The target was a Sel1 repeat family protein from Moraxella.

Target sequence: MKKPIALFLIATLFGLVGCGDDKKSEEMEFREAEKLLFVDNNCTKAIPAIEKMAHQNKNSGLTLQGLMYERGLCQEIDIEKAIQSYEKATNDNYAPAMNALAGLYLSQNYKNLSGDYAVDKAIELLKKSIDKNQNSHAMLLMGKIYYDDTYQHKDIEKAKFWLNKAHENGDSNAKVLLDRISS

Starting minibinder sequence: MNRERIKSLLSIMFSEELIEDALDSGDPKVLKRLIERVYEDDDSAADESEMKEAVEEYVEDAQ

The two are predicted to dock like this:
Amino acid sequence: MKKPIALFLIATLFGLVGCGDDKKSEEMEFREAEKLLFVDNNCTKAIPAIEKMAHQNKNSGLTLQGLMYERGLCQEIDIEKAIQSYEKATNDNYAPAMNALAGLYLSQNYKNLSGDYAVDKAIELLKKSIDKNQNSHAMLLMGKIYYDDTYQHKDIEKAKFWLNKAHENGDSNAKVLLDRISS
Amino acid sequence: MNRERIKSLLSIMFSEELIEDALDSGDPKVLKRLIERVYEDDDSAADESEMKEAVEEYVEDAQ
Repeated sequence: MKKPIALFLIATLFGLVGCGDDKKSEEMEFREAEKLLFVDNNCTKAIPAIEKMAHQNKNSGLTLQGLMYERGLCQEIDIEKAIQSYEKATNDNYAPAMNALAGLYLSQNYKNLSGDYAVDKAIELLKKSIDKNQNSHAMLLMGKIYYDDTYQHKDIEKAKFWLNKAHENGDSNAKVLLDRISS
Repeated sequence: MNRERIKSLLSIMFSEELIEDALDSGDPKVLKRLIERVYEDDDSAADESEMKEAVEEYVEDAQ
């Protein structure tokens, strides 16, 4: 009577908390950390929130940690650490991290560190992001790679192709670039 | 018109809920800072200026 009933109640309560909502909890953690970092400019709260998520290998936290190091947000710029953080999330096929790492490979800070842009690595990441979810931002970046001679990949036909795909997939800024080619 | 342009640009880097909250706040400093983060290592200074102007127009129209 007494002990078996208590054991069942404990097991029931034990299952209640650990079940089911880790993805929703991660989304709320991410939104709070993102707001602390980009809107509130609250480094005192943003750093421990993001580092906790990144330590737990949460892809959204790893992406925010990478952004902190890449852009010098609440941290000194450290491109190698930014790459390490992003790569953990890209190994899990997290599209926001794939786009961010591709952007980093196309950045001046990366060029200063490594001597050149990593354009082929960026293209590979962007293609994976597009394959995952028809990502219009990744299509825009592909268009920008071919748009001018910054990356030594200028190809107006490829730029038009990707910019049109970005526009068709909801990126209204792709139309601005398309109009500049035609002007 | 400017709301959707700003939203489309910021979607490059930020979640939809962060963007909608920033747009609804009507605070041009927040919106301009987010735009600056998107263009931070980009040589498109004319595009950045154009988007900051779009923010000013959006904020004026929303009031």

All structures and effects described here are model predictions, and none was measured in an experiment.

The first design carried the binder replacement M13F, which was expected to reduce affinity greatly. At the end of helix 1, M13 had rested against the target's F38 and R71, whereas the variant could not be placed reliably. A flexible methionine probably fitted where a rigid ring could not. The starting sequence remained the running best.

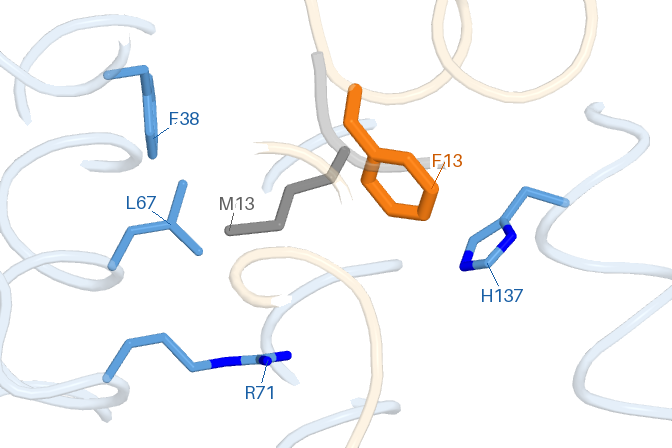
M13F beside the target's F38, L67, R71 and H137, with the old side chain in gray, the new one in orange and target residues in blue. Throughout, dashed lines are the polar contacts of just the one model drawn; the text goes by what most predictions agree on, which may be fewer bonds.

With E17D, predicted binding was unchanged. Like the glutamate, the shorter aspartate in helix 2 lay against the target's R31 and formed a salt bridge with it, though it also sat near the like-charged target residue E27. The replacement was not kept.

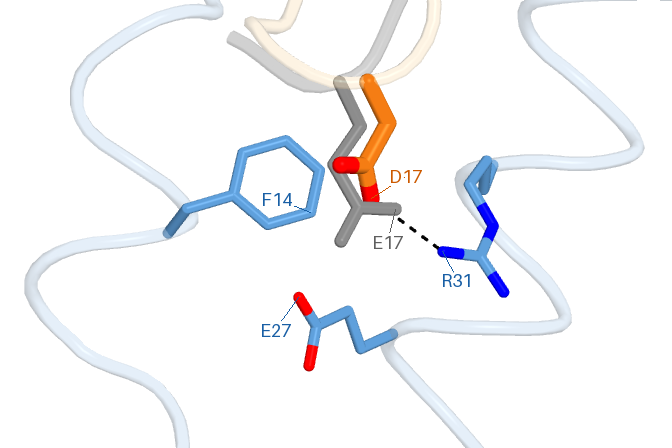
E17D with the target's F14, E27 and R31.

D47M was computed to be unfavorable and was dropped. D47, in helix 4, had formed a salt bridge with the target's R180, and with methionine there was no dependable model of the complex. A neutral side chain cannot pair with arginine's charge, so the replacement may have removed an anchor.

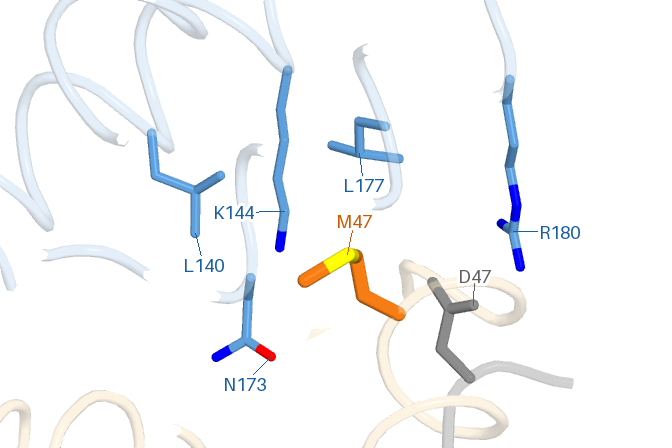
D47M with the target's L140, K144, N173, L177 and R180.

Predicted binding improved with I12A. Both isoleucine and alanine contacted the target's H137 from helix 1, so the contacts did not explain the gain. Alanine favors helices and may also have let the two surfaces settle together more easily. This design became the running best.

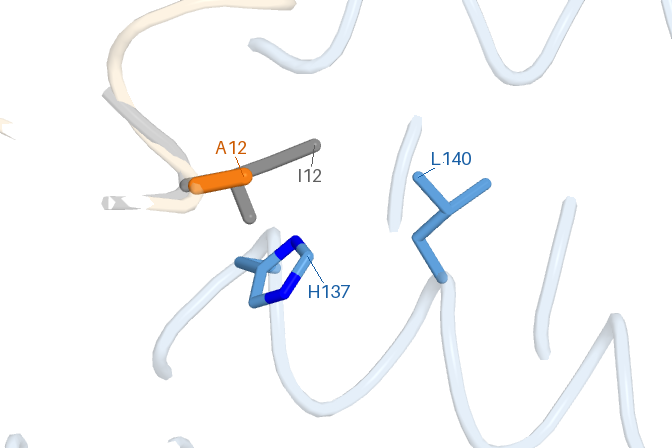
I12A with the target's H137 and L140.

A45L, made on that background, was expected to reduce affinity. In helix 4, A45 had no consistent partner. Leucine reached the target's L140 and K144, and its backbone hydrogen-bonded to R180, but the binder shifted. Its R37 now met the target's F38, its D41 touched R71 and approached the like-charged E70, and its D47 lost the salt bridge to R180. The new packing apparently did not repay these disturbances, and alanine stayed.

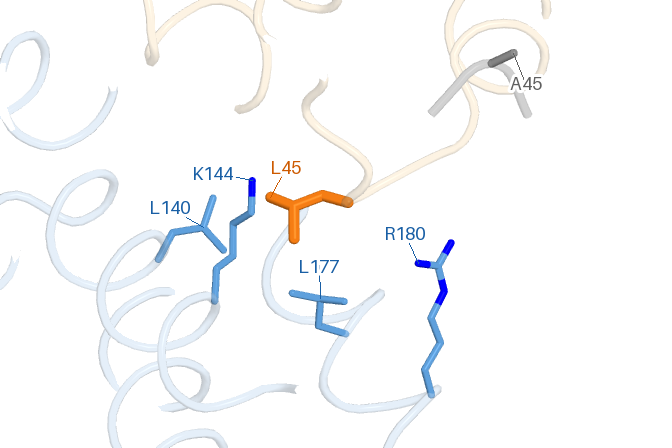
A45L with the target's L140, K144, L177 and R180, the old binder overlaid on the new pose.

E16W lowered predicted binding and was discarded. Neither side chain at this helix 2 position held a lasting contact with the target, yet the binder changed its placement. The contacts offered no clear reason.

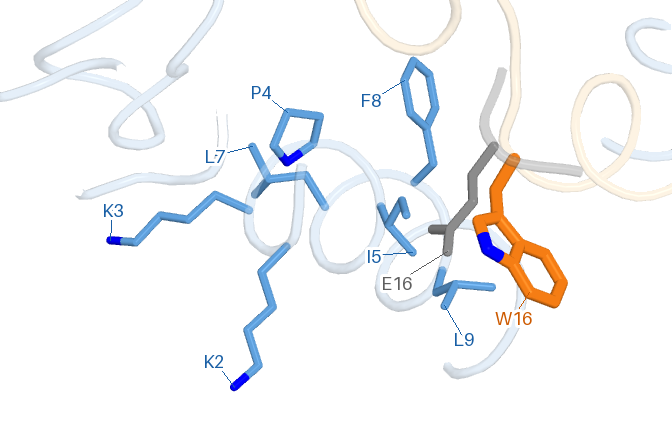
E16W with the target's K2, K3, P4, I5, L7, F8 and L9.

S8P was computed to be strongly unfavorable. In helix 1, S8 had lain against the target's D171 and hydrogen-bonded both to it and to the backbone of S172. The proline design had no trustworthy placement. Proline lacks a hydroxyl and tends to break a helix from within, and either could have been responsible. Serine was retained.

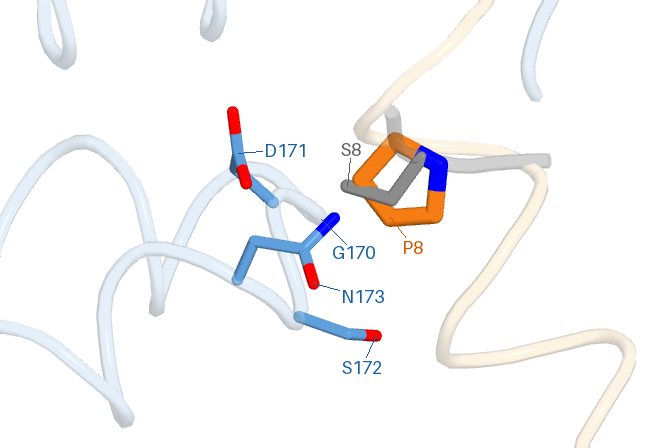
S8P, overlaid on the earlier design's pose, with the target's G170, D171, S172 and N173.

One position along, L9V left predicted binding about the same. Leucine had only grazed the target's N173, while valine sat more firmly against it. A hydrophobic contact with a polar amide seemed to be worth little, and the running best stood.

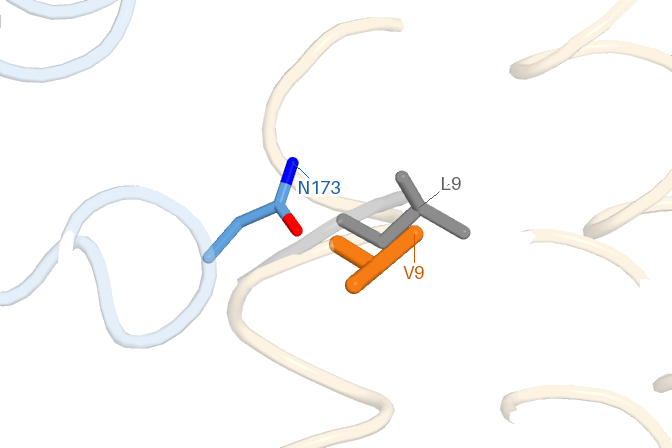
L9V with the target's N173.

E17I was expected to reduce affinity and was set aside. Isoleucine still touched the target's R31, but gave up both the salt bridge to it and the like-charge approach to E27. These opposing changes did not settle the cause. A side chain branched close to the backbone may have been a poor fit near the start of helix 2.

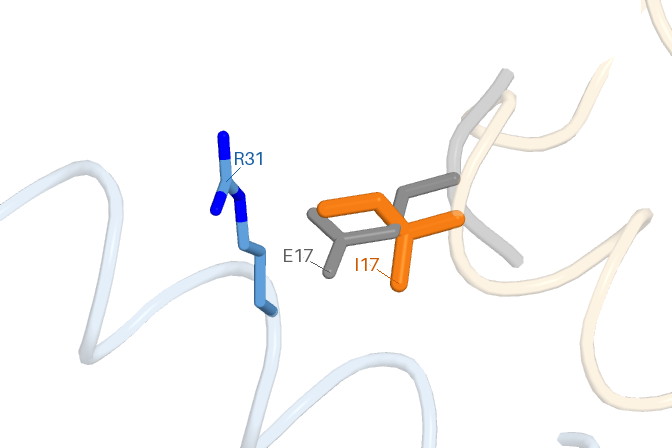
E17I with the target's R31.

Predicted binding fell sharply with D41L. From the loop after helix 3, D41 had hydrogen-bonded to the backbone of the target's Q108, and the leucine variant could not be positioned with any certainty. This loop site plausibly suited a small polar side chain better than a hydrophobic one, and aspartate was kept.

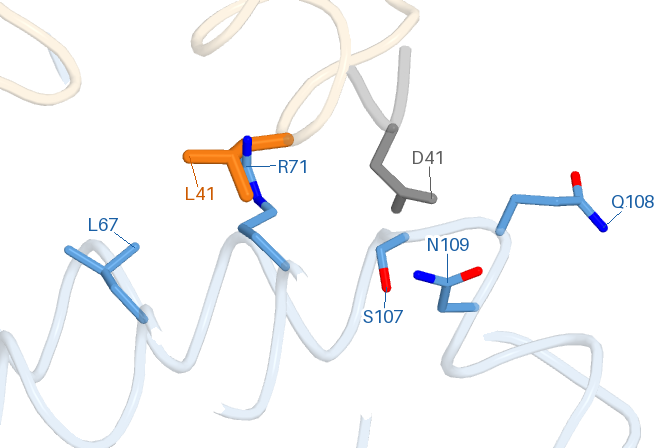
D41L, overlaid on the earlier design's pose, with the target's L67, R71, S107, Q108 and N109.

E17P was expected to enhance affinity. Proline kept the contact with the target's R31, without the salt bridge or the nearby repulsion from E27. Isoleucine had done the same with the opposite result, so charge alone could not account for either outcome. The likelier explanation lay in the backbone: proline is well suited to a helix's first turn and may have stiffened the start of helix 2. The design with I12A and E17P became the running best.

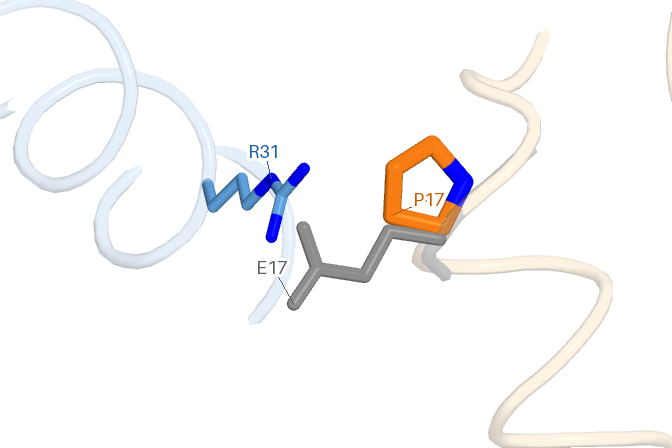
E17P with the target's R31.

V38R was computed to be highly unfavorable and went no further. In helix 3, valine had just brushed the target's R71, and arginine found no stable partner. The binder's L9 and L18 gained contacts with the target's N173 and K35, respectively. However, binder R5 and R37 lost their backbone hydrogen bonds to N173 and R71, and D47 lost its salt bridge to R180. A long, positive side chain near R71 may have unsettled the interface or the binder's own packing.

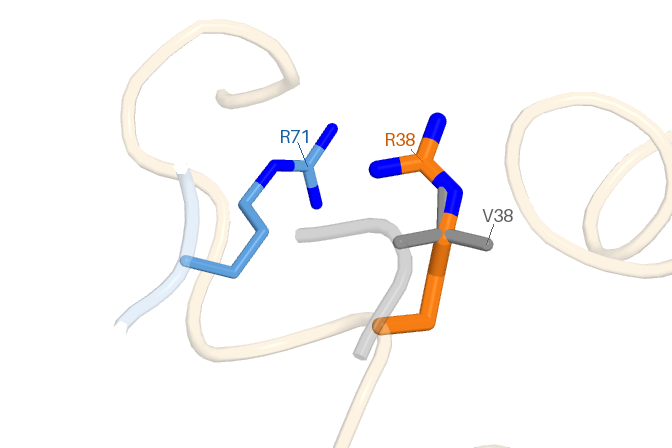
V38R with the target's R71.

E4L made no appreciable difference to predicted binding. Glutamate and leucine alike only skimmed the target's S172 from helix 1, which suggested that this position lay at the rim of the interface. E4 stayed.

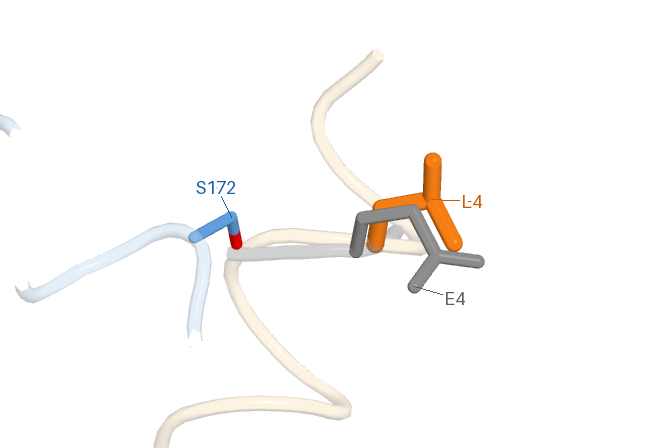
E4L with the target's S172.

F14Y was computed to be neutral and was not adopted. Either ring, in the loop after helix 1, rested on the target's F38, and in the variant the binder's L18 also reached F38. The shared aromatic ring seemed to do the work, with nothing evident gained from the hydroxyl.

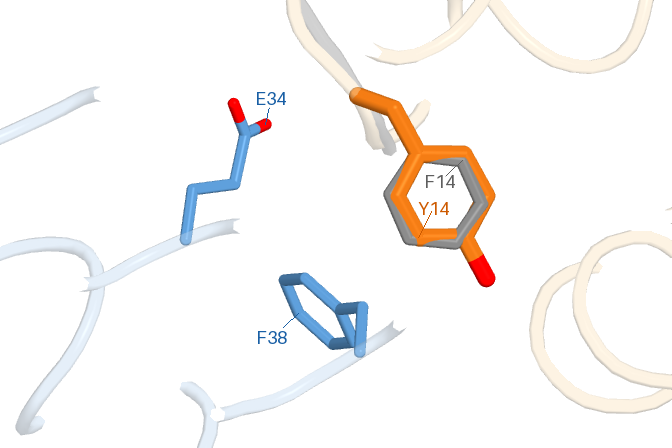
F14Y with the target's E34 and F38.

With D41F, predicted binding was reduced. In the running best, D41 sat near the target's like-charged E70, and phenylalanine exchanged this for contact with R71. The binder's D21 gained a salt bridge to the target's R31, while A45 met L177 and made a backbone hydrogen bond to R180. Against this, binder R37 lost its backbone hydrogen bond to R71, and D47 its salt bridge to R180. As with leucine, a larger hydrophobic group appeared to disturb the loop's fit, so D41 remained.

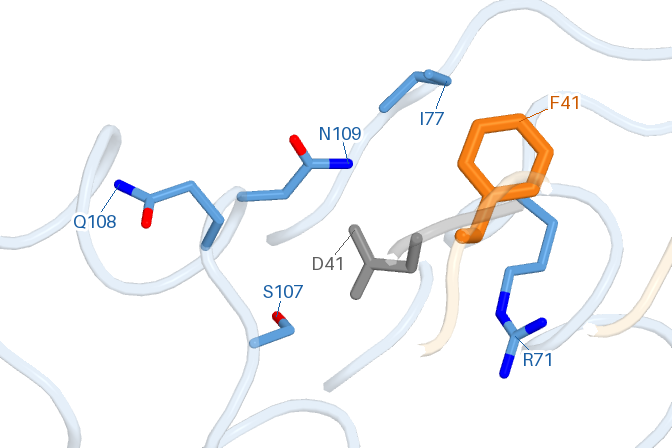
D41F with the target's R71, I77, S107, Q108 and N109.

E4H was expected to leave affinity much as it was. Histidine made only glancing contact with the target's G170, as well as the S172 that glutamate had skimmed. This was probably too little to matter, and it was not carried forward.

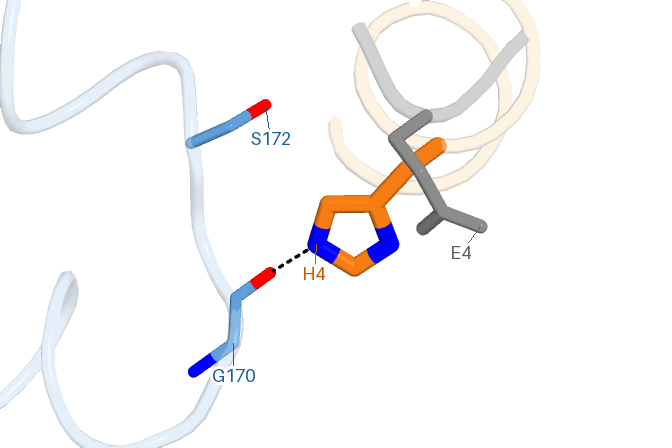
E4H with the target's G170 and S172.

For E4S, predicted binding was unchanged. Serine turned the light touch on the target's S172 into a hydrogen bond, but at an exposed rim such a bond may merely replace one to water. The running best kept its glutamate.

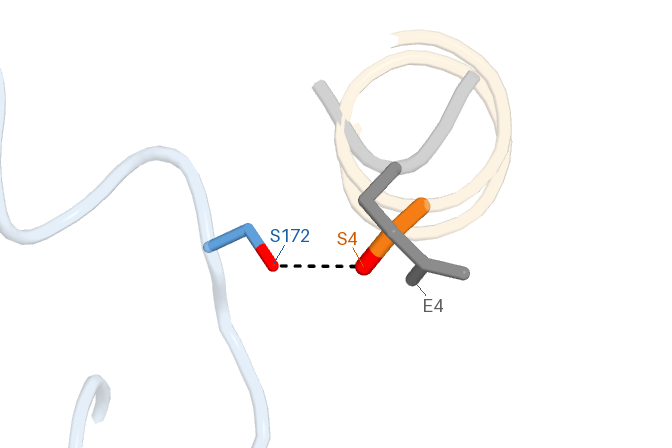
E4S with the target's S172.

V30L was computed to be favorable. From helix 3, valine had scarcely reached the target's V39, whereas the longer leucine settled against it. The added reach probably completed a hydrophobic contact, and leucine also suits a helix better. This replacement was kept.

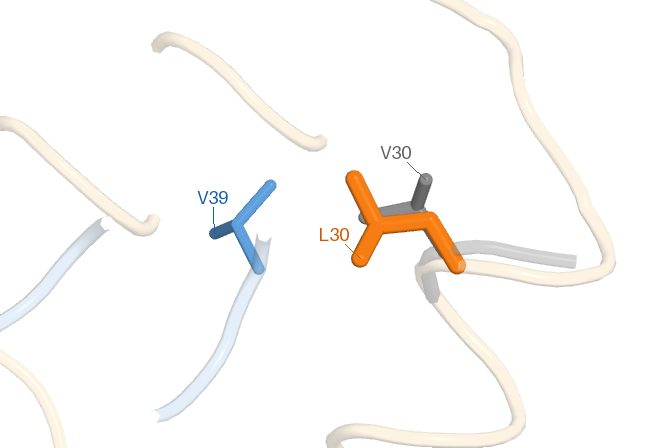
V30L with the target's V39.

The best design overall combined I12A, E17P and V30L. Its predicted binding was greatly improved over the start, and its interface was modelled with confidence.

Final sequence: MNRERIKSLLSAMFSEPLIEDALDSGDPKLLKRLIERVYEDDDSAADESEMKEAVEEYVEDAQ

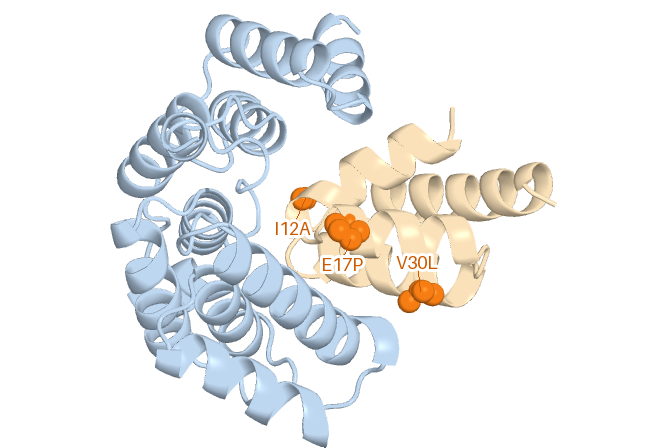
The whole final complex, with the target in pale blue, the binder in pale orange and the side chains that differ from the start as orange spheres.

For this target, the predictions favored close hydrophobic packing around its F38 and V39, supplied by the binder's M13, F14, L18 and L30. Position 13 preferred flexible methionine to phenylalanine, position 14 accepted phenylalanine or tyrosine, and position 30 benefited from leucine's reach. Alanine was favored at binder position 12, facing the target's H137, and proline at position 17, facing R31, where the salt bridge was dispensable.

Around this patch, the models favored keeping polar anchors: binder S8 against the target's G170 to S172, D41 by the backbone of Q108, and D47 paired with R180. Every design in which that pairing was seen to break had reduced predicted binding, although other contacts changed too. Further links, never probed by replacement, joined binder R5 to the target's N173, S15 to E34, R33 to V39, and both R37 and E40 to R71.

Binder positions 4 and 9 tolerated the replacements tried but offered no predicted gain. The predictions argued against proline at position 8, isoleucine at 17, arginine at 38, hydrophobic side chains at 41 and 47, and added bulk at 16 and 45. New contacts tended not to pay when they came at the cost of the existing anchors.